Q: The target is a bacterial histidine triad (HIT) protein: MAKYEPTTKDNKCVFCEIVKGNIPAPIFWESDTHMCFLAIDPNTEGFSVVISKEHFDSDPLSLPDEDLGKLIIASKKAAKVLENYFKDVGRVGFIIEGMGINHIHTKLFPMHGTGHLKGGKWEQLLFSHKEDIWIEKYDGYIISAGSKMADLEKLKDLALKLKNSQK

The starting design is a 76-residue minibinder: GSFVSLGMSEEDLKTYALWIYYMAPDMEPVEEDDDSAVYERGQFRLRVSKKSNIIVLEVRNDDGNTRTVEMEYESN

The two are predicted to dock like this:
């Protein structure tokens, strides 16, 4: 059974190591305070993670208001890069659930195949037979789904294209 | 999309070994003894030594073929 245990102790944070440059990541957007890189196990093309360069715990309710706001603004800037690059994307979704890696982050998911729906009507996508779901008690945490781990060269290639699209 | 394959460069495989190593505190080992713990994520199986700074990554494709990469991590 999977658990969530904070990893802030003793320098064991993968996102901090990426910020330090000790672990390569397919970064395509960066500012003085934040960066965005392509997820290594994306469930759709361009699925991305926006992190603060400063380490904050992943629970958004534990952040000072100003730092949480800066994360949302950084996420918007990175998401615009994705939306501009992917012409078939009508909207980029934002998720902050605070699970997985204990370092504050926003997950960005480009909704491919929806570019024709900008300004129009959107059909809801349901992954369940039930259209109405009530959760009385959670038996565990929820988190966005991943997929198989992607070829890192393909992620580097996409990240370079995303970078170049900004010039 | 394209997924991890046995043809990936050694450098890229070592990068993913480091990713898994630094994610391991949030993972349950699939095997563990006095000498090592083993973690699985996707196509990867990572053995982390308890007695040295050596990690060993095994990558398996859908055909059952495997590739192994050994490296040292820095603990500074």
């Amino acid at each position: 059974m999977a658990k969530y245990e904070p990893t802030t102790k003793d320098n064991k944070c993968v996102f901090c190591e990426i910020v330090k440059g000790n672990i390569p990541a397919p970064i395509f957007w960066e500012s003085d305070t934040h960066m965005c890189f392509l997820a290594i196990d994306p469930n759709t093309e361009g699925f991305s993670v926006v992190i603060s360069k400063e380490h904050f715990d992943s629970d958004p309710l534990s952040l000072p208001d100003e730092d949480l706001g800066k994360l949302i603004i950084a996420s918007k800037k990175a998401a615009k890069v994705l939306e501009n690059y992917f012409k078939d994307v009508g909207r980029v979704g934002f998720i902050i659930e605070g699970m997985g890696i204990n370092h504050i982050h926003t997950k960005l998911f480009p909704m491919h195949g929806t570019g024709h729906l900008k300004g129009g009507k959107w059909e809801q996508l349901l992954f369940s037979h039930k259209e109405d779901i009530w959760i009385e008690k959670y038996d565990g945490y929820i988190i966005s789904a991943g997929s198989k781990m992607a070829d890192l060269e393909k992620l580097k290639d996409l990240a370079l294209k995303l970078k170049n699209s900004q010039k | 999309g394209s997924f991890v394959s046995l043809g990936m460069s050694e450098e890229d495989l070592k990068t993913y070994a480091l990713w898994i190593y630094y994610m391991a505190p949030d993972m349950e080992p699939v095997e563990e003894d006095d000498d090592s713990a083993v973690y699985e994520r996707g196509q990867f199986r990572l053995r982390v030594s308890k007695k040295s700074n050596i990690i060993v990554l095994e990558v398996r494709n859908d055909d059952g073929n495997t590739r192994t990469v050994e490296m040292e991590y820095e603990s500074n």

How does it sit?

A: Its first helix lays Y16, W19, Y22 and M23 on a largely hydrophobic target surface that includes V14, I23, I40 and M149. Its N-terminal loop makes backbone hydrogen bonds to target M149 and D151, and salt bridges lie around the edges. All structures and binding outcomes here come from computation, not measurement.

Q: What does Y21R+R41K+D62N do?

A: This mutant is a far poorer predicted binder, with no reliable pose. In the parent, the best design so far, Y21 rests on target K12, while R41 and D62 pair with target D41 and K148. Placing arginine beside a lysine or neutralizing D62 could be costly, but the swaps cannot be separated.

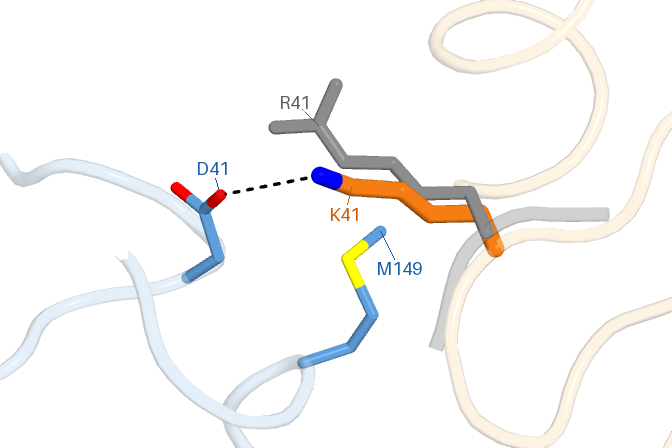
R41K near target D41 and M149, with the old side chain gray, the new one orange and target residues blue. Only one of the repeated predictions is pictured each time, with dashes for its possible hydrogen bonds; the discussion ignores those that don't recur across predictions.

Q: And M8Q+Y73R?

A: The pair is expected to help, and becomes the parent. M8 only grazed the target, whereas Q8 hydrogen-bonds to target D151. R73 forms a salt bridge with target D10, where tyrosine had no lasting contact. These polar links may outweigh the loss of the N-terminal backbone bonds.

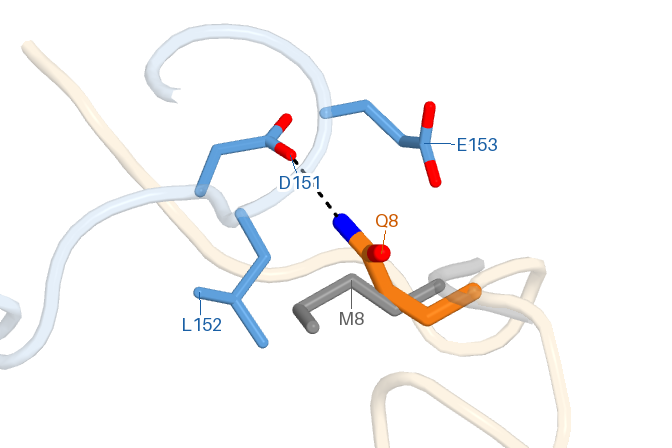
M8Q beside target D151, L152 and E153.

Q: How does D12Y+R73M fare?

A: It is far inferior by the score. Y12 lies against target L152 and E153 but gives up the salt bridge to target K156, and M73 loses the one to target D10. The pose also shifts, so these charges may help position the binder.

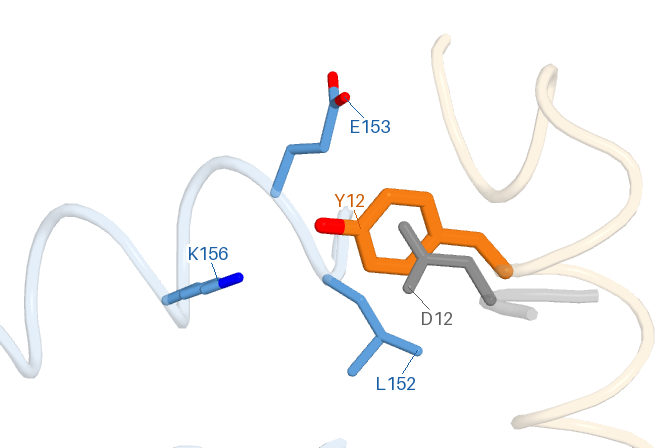
D12Y with target L152, E153 and K156.

Q: What about W19L+N76Y?

A: Expect it to hurt badly. In the helix, W19 spans target V14, F15, I18 and I40, while leucine reaches only I40. The binder's terminal residue hardly meets the target either way, so losing the large ring is the likelier cause.

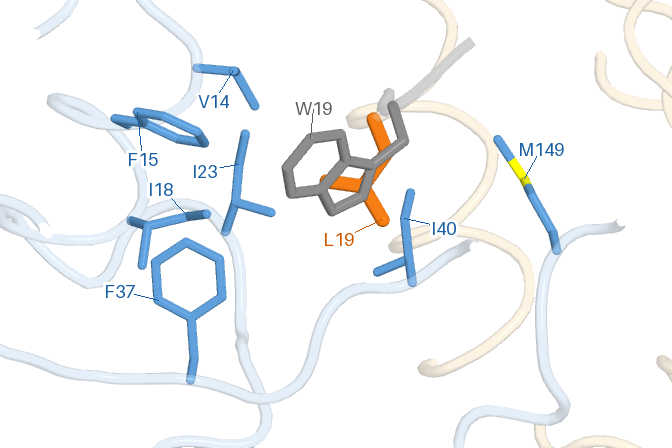
W19L among target V14, F15, I18 and I40.

Q: And Y21R+Y22L?

A: Predicted binding is much poorer, and no dependable pose emerges. Y21 lay on target K9 and hydrogen-bonded to D10, while Y22 covered target K9, K12, V14 and I23. Aromatic rings plausibly suit these lysine stems and hydrophobic groups. Y21R has now accompanied two lost poses, though never alone.

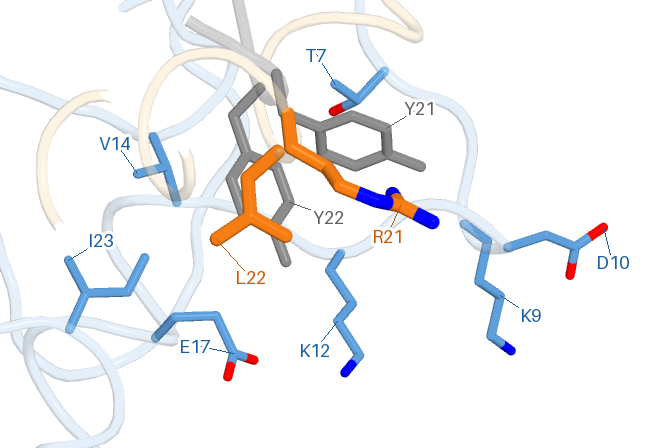
Y22L and Y21R near target K9, D10, K12, V14 and I23.

Q: What happens with F44N+E74D?

A: By the score, it is inferior. On the third strand, N44 keeps little of phenylalanine's contact with target M149, and the shorter D74 loses a salt bridge to target K12. The N-terminal backbone bonds return, apparently without making up the difference.

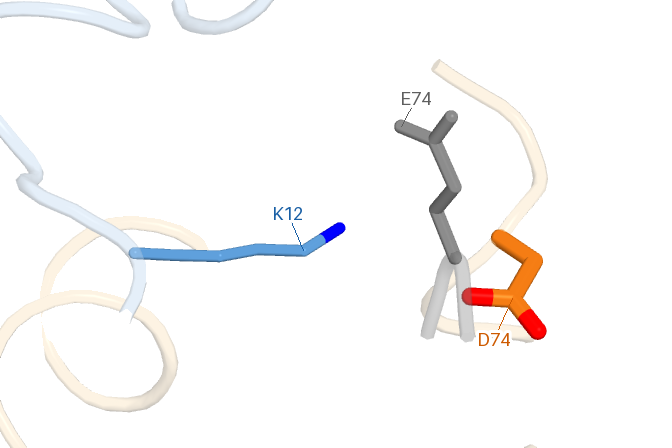
E74D beside target K12.

Q: How about V4A+P25A?

A: This is a better predicted binder, and both swaps carry forward. A4 makes a backbone hydrogen bond to target M149, and binder S2 regains its bond to target D151. Binder A25 touches target K12, where proline touched K9, and Y21 loses its contacts with target K9 and D10. Alanine may let the loop settle, although valine made the same bond in the starting design.

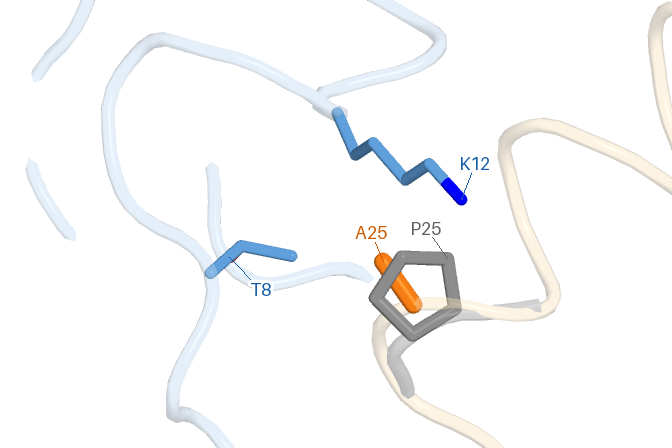
P25A near target T8 and K12, with the old binder laid onto the new pose.

Q: What does Q8N+E28Y+F44Y do?

A: It is expected to hurt considerably. N8 trades target D151 for the backbone of A150 and L152. Y28 hydrogen-bonds to target E5 but gives up a salt bridge to K3, and Y44 leaves target M149. Both N-terminal backbone bonds vanish too, so the cost may be spread widely.

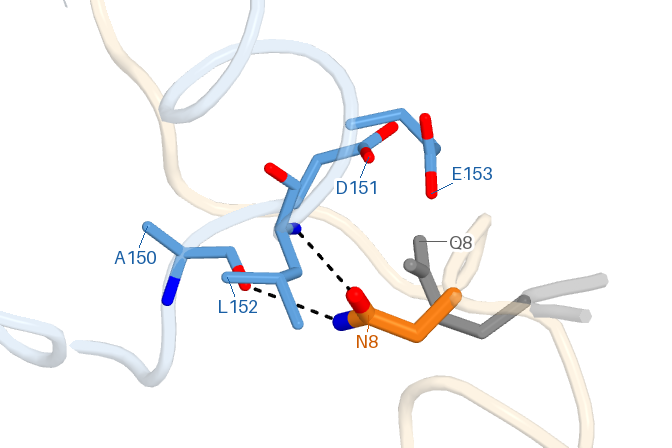
Q8N near target A150, D151 and L152.

Q: And S2N+Y16F+Q43M?

A: The result is a poorer predicted binder. N2 keeps the backbone bond to target D151. Lacking a hydroxyl, F16 loses the hydrogen bond to target A150's backbone, along with contact to I40, and M43 loses glutamine's bond to target M149's backbone. Polar tips seem useful where the target exposes its main chain.

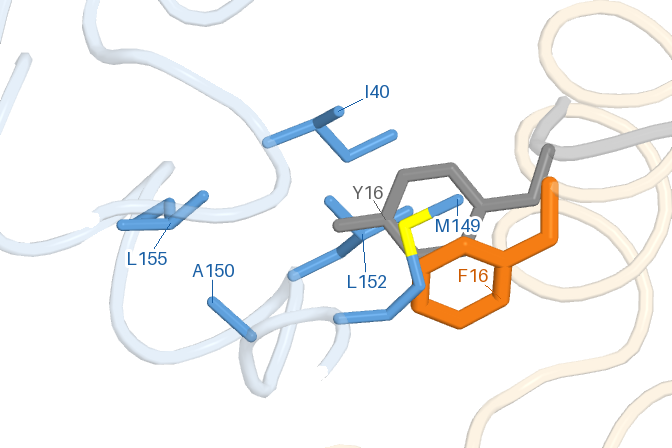
Y16F with target I40, M149, A150 and L152.

Q: What comes of F3V+A4K?

A: The score rates it far inferior. V3 loses the ring's contact with target K148, K4 loses the backbone bond to target M149, and binder S2 lets go of target D151. A smaller side chain, or a positive charge near target lysines, may unseat the loop.

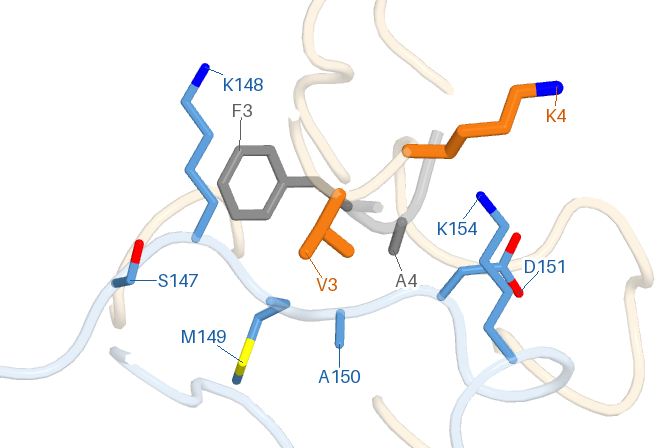
F3V and A4K along target K148, M149 and D151.

Q: How does Y16W+L18D fare?

A: It is a much poorer predicted binder that cannot be placed with confidence. Y16 fitted against target I40, M149 and L152, and L18 against target I23. Tryptophan may be too bulky there, and aspartate is an unlikely partner for isoleucine; either could be responsible.

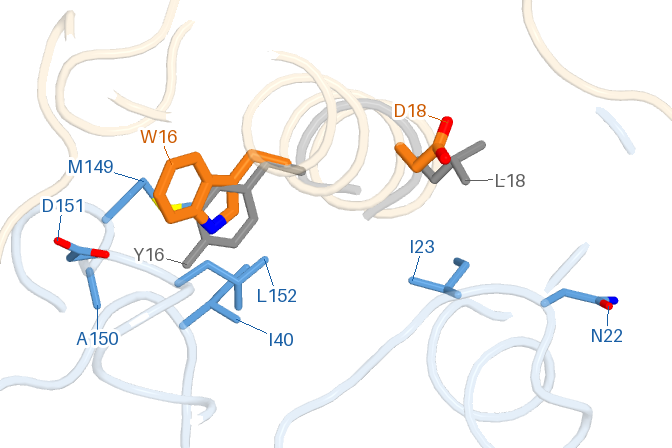
Y16W and L18D near target I23, I40, M149 and L152.

Q: What about S2P+F3Y+R41K?

A: Superior by the score, it takes over as the parent. P2 keeps the backbone bond to target D151 and may stiffen the loop. Y3 stays on target K148 and adds a hydrogen bond to S147. K41 preserves arginine's contacts with target D41 and M149, which suggests that Y21R or D62N was behind the first mutant's lost pose.

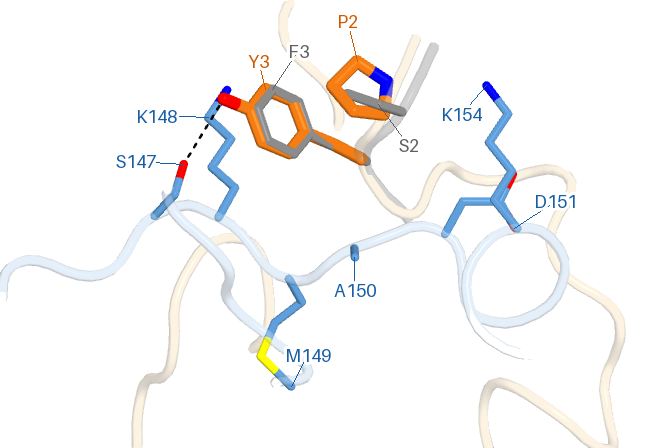
F3Y and S2P beside target S147, K148 and D151.

Q: And A4V+D12Y+T15I?

A: These swaps are expected to hurt severely, leaving no trustworthy pose. A4 was bonded to target M149, D12 paired with target K156, and T15 sat against target P24 and L152. The starting design tolerated V4, while D12Y has now featured in two steep drops, making it a suspect, though T15I may contribute.

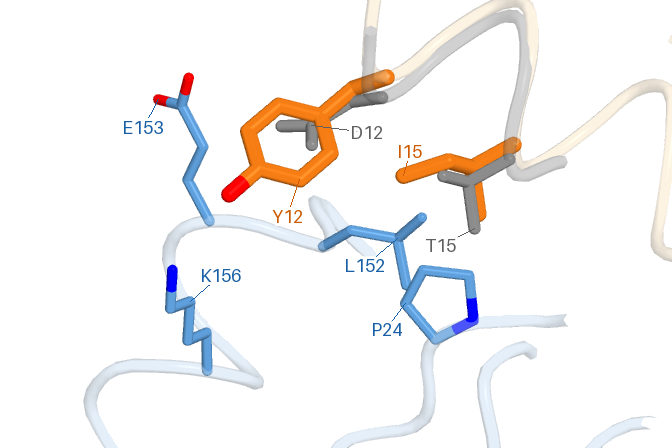
D12Y and T15I near target P24, L152, E153 and K156.

Q: What does G7E+S75D do?

A: It is about level by the score, so the parent stays. Neither loop position holds on to the target before or after, which probably explains why the added charges matter little.

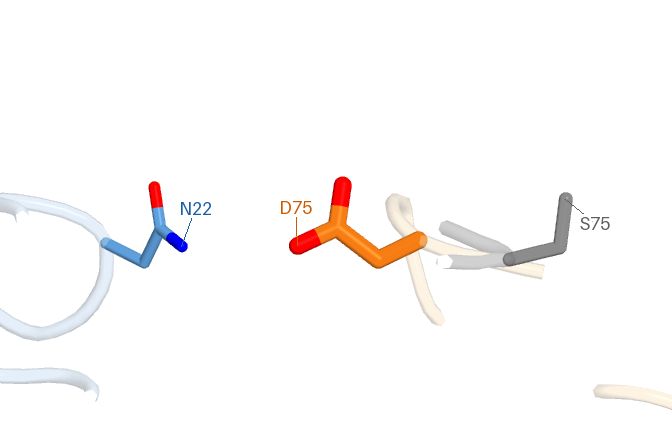
S75D with target N22.

Q: How about A25Q+Q43N?

A: A far poorer predicted binder results. Q25 only brushes target K12, which alanine rested against. N43, one carbon shorter than glutamine, loses the hydrogen bond to target M149's backbone. As with Q43M, that bond's loss accompanies a decline, though neither swap is isolated.

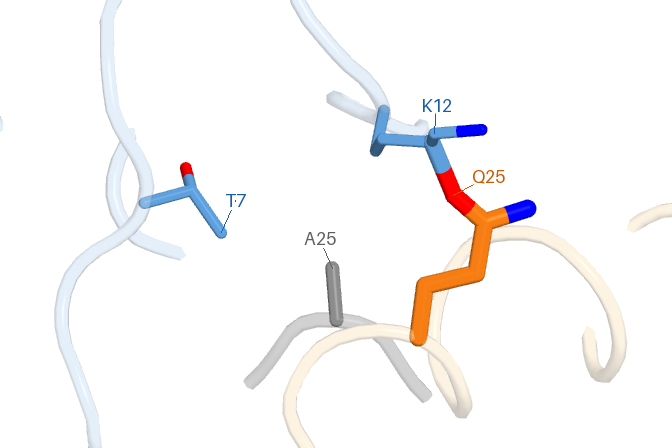
A25Q near target T7 and K12.

Q: And G42S+M71F?

A: Predicted binding is essentially unchanged, and the parent is kept. S42, in a loop, picks up a contact with target K148 to no evident benefit, while position 71 stays out of the interface.

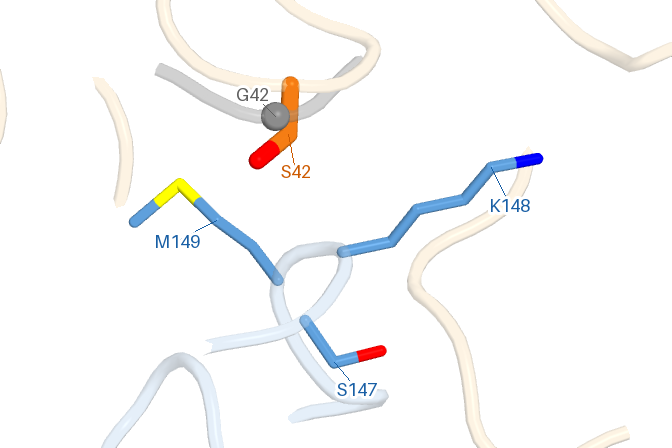
G42S near target S147, K148 and M149.

Q: Which design is best overall?

A: The one carrying S2P+F3Y+V4A+M8Q+P25A+R41K+Y73R. It is a far better predicted binder than the start, with a confidently modelled interface, although R73's salt bridge is no longer present.

Its sequence is: GPYASLGQSEEDLKTYALWIYYMAADMEPVEEDDDSAVYEKGQFRLRVSKKSNIIVLEVRNDDGNTRTVEMERESN

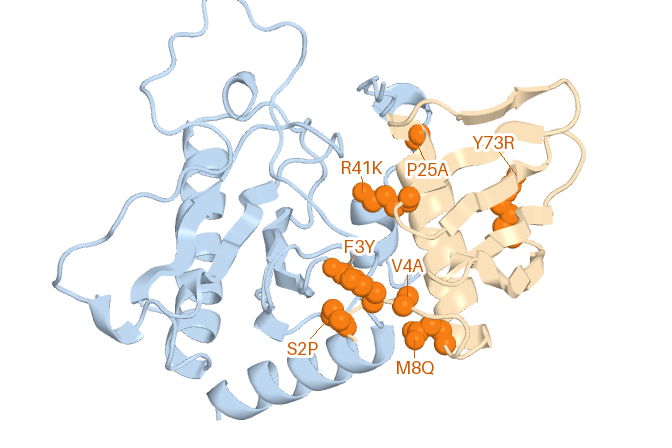
The final complex, with the target pale blue, the binder pale orange and side chains that differ from the start as orange spheres.

Q: What does this target want from a binder?

A: The predictions favor a helix with large, mostly aromatic side chains: W19 on the target's patch around V14, I18 and I40, Y22 across target K12 and I23, and Y16 on target M149 with a hydrogen bond to A150. Binder L18 and F44 add hydrophobic contact with target I23 and M149.

They also favor an N-terminal loop bonded to the backbone of target M149 and D151, with an aromatic ring at 3 and a small residue at 4. Glutamines at 8 and 43 supply hydrogen bonds, and binder D12, K41 and D62 complement target K156, D41 and K148.

Since the swaps came in groups, the cautions are inferences: avoid shrinking the aromatic anchors, altering Y16, shortening those glutamines, removing the charge at 12, or placing a charge at 4, 18 or 21.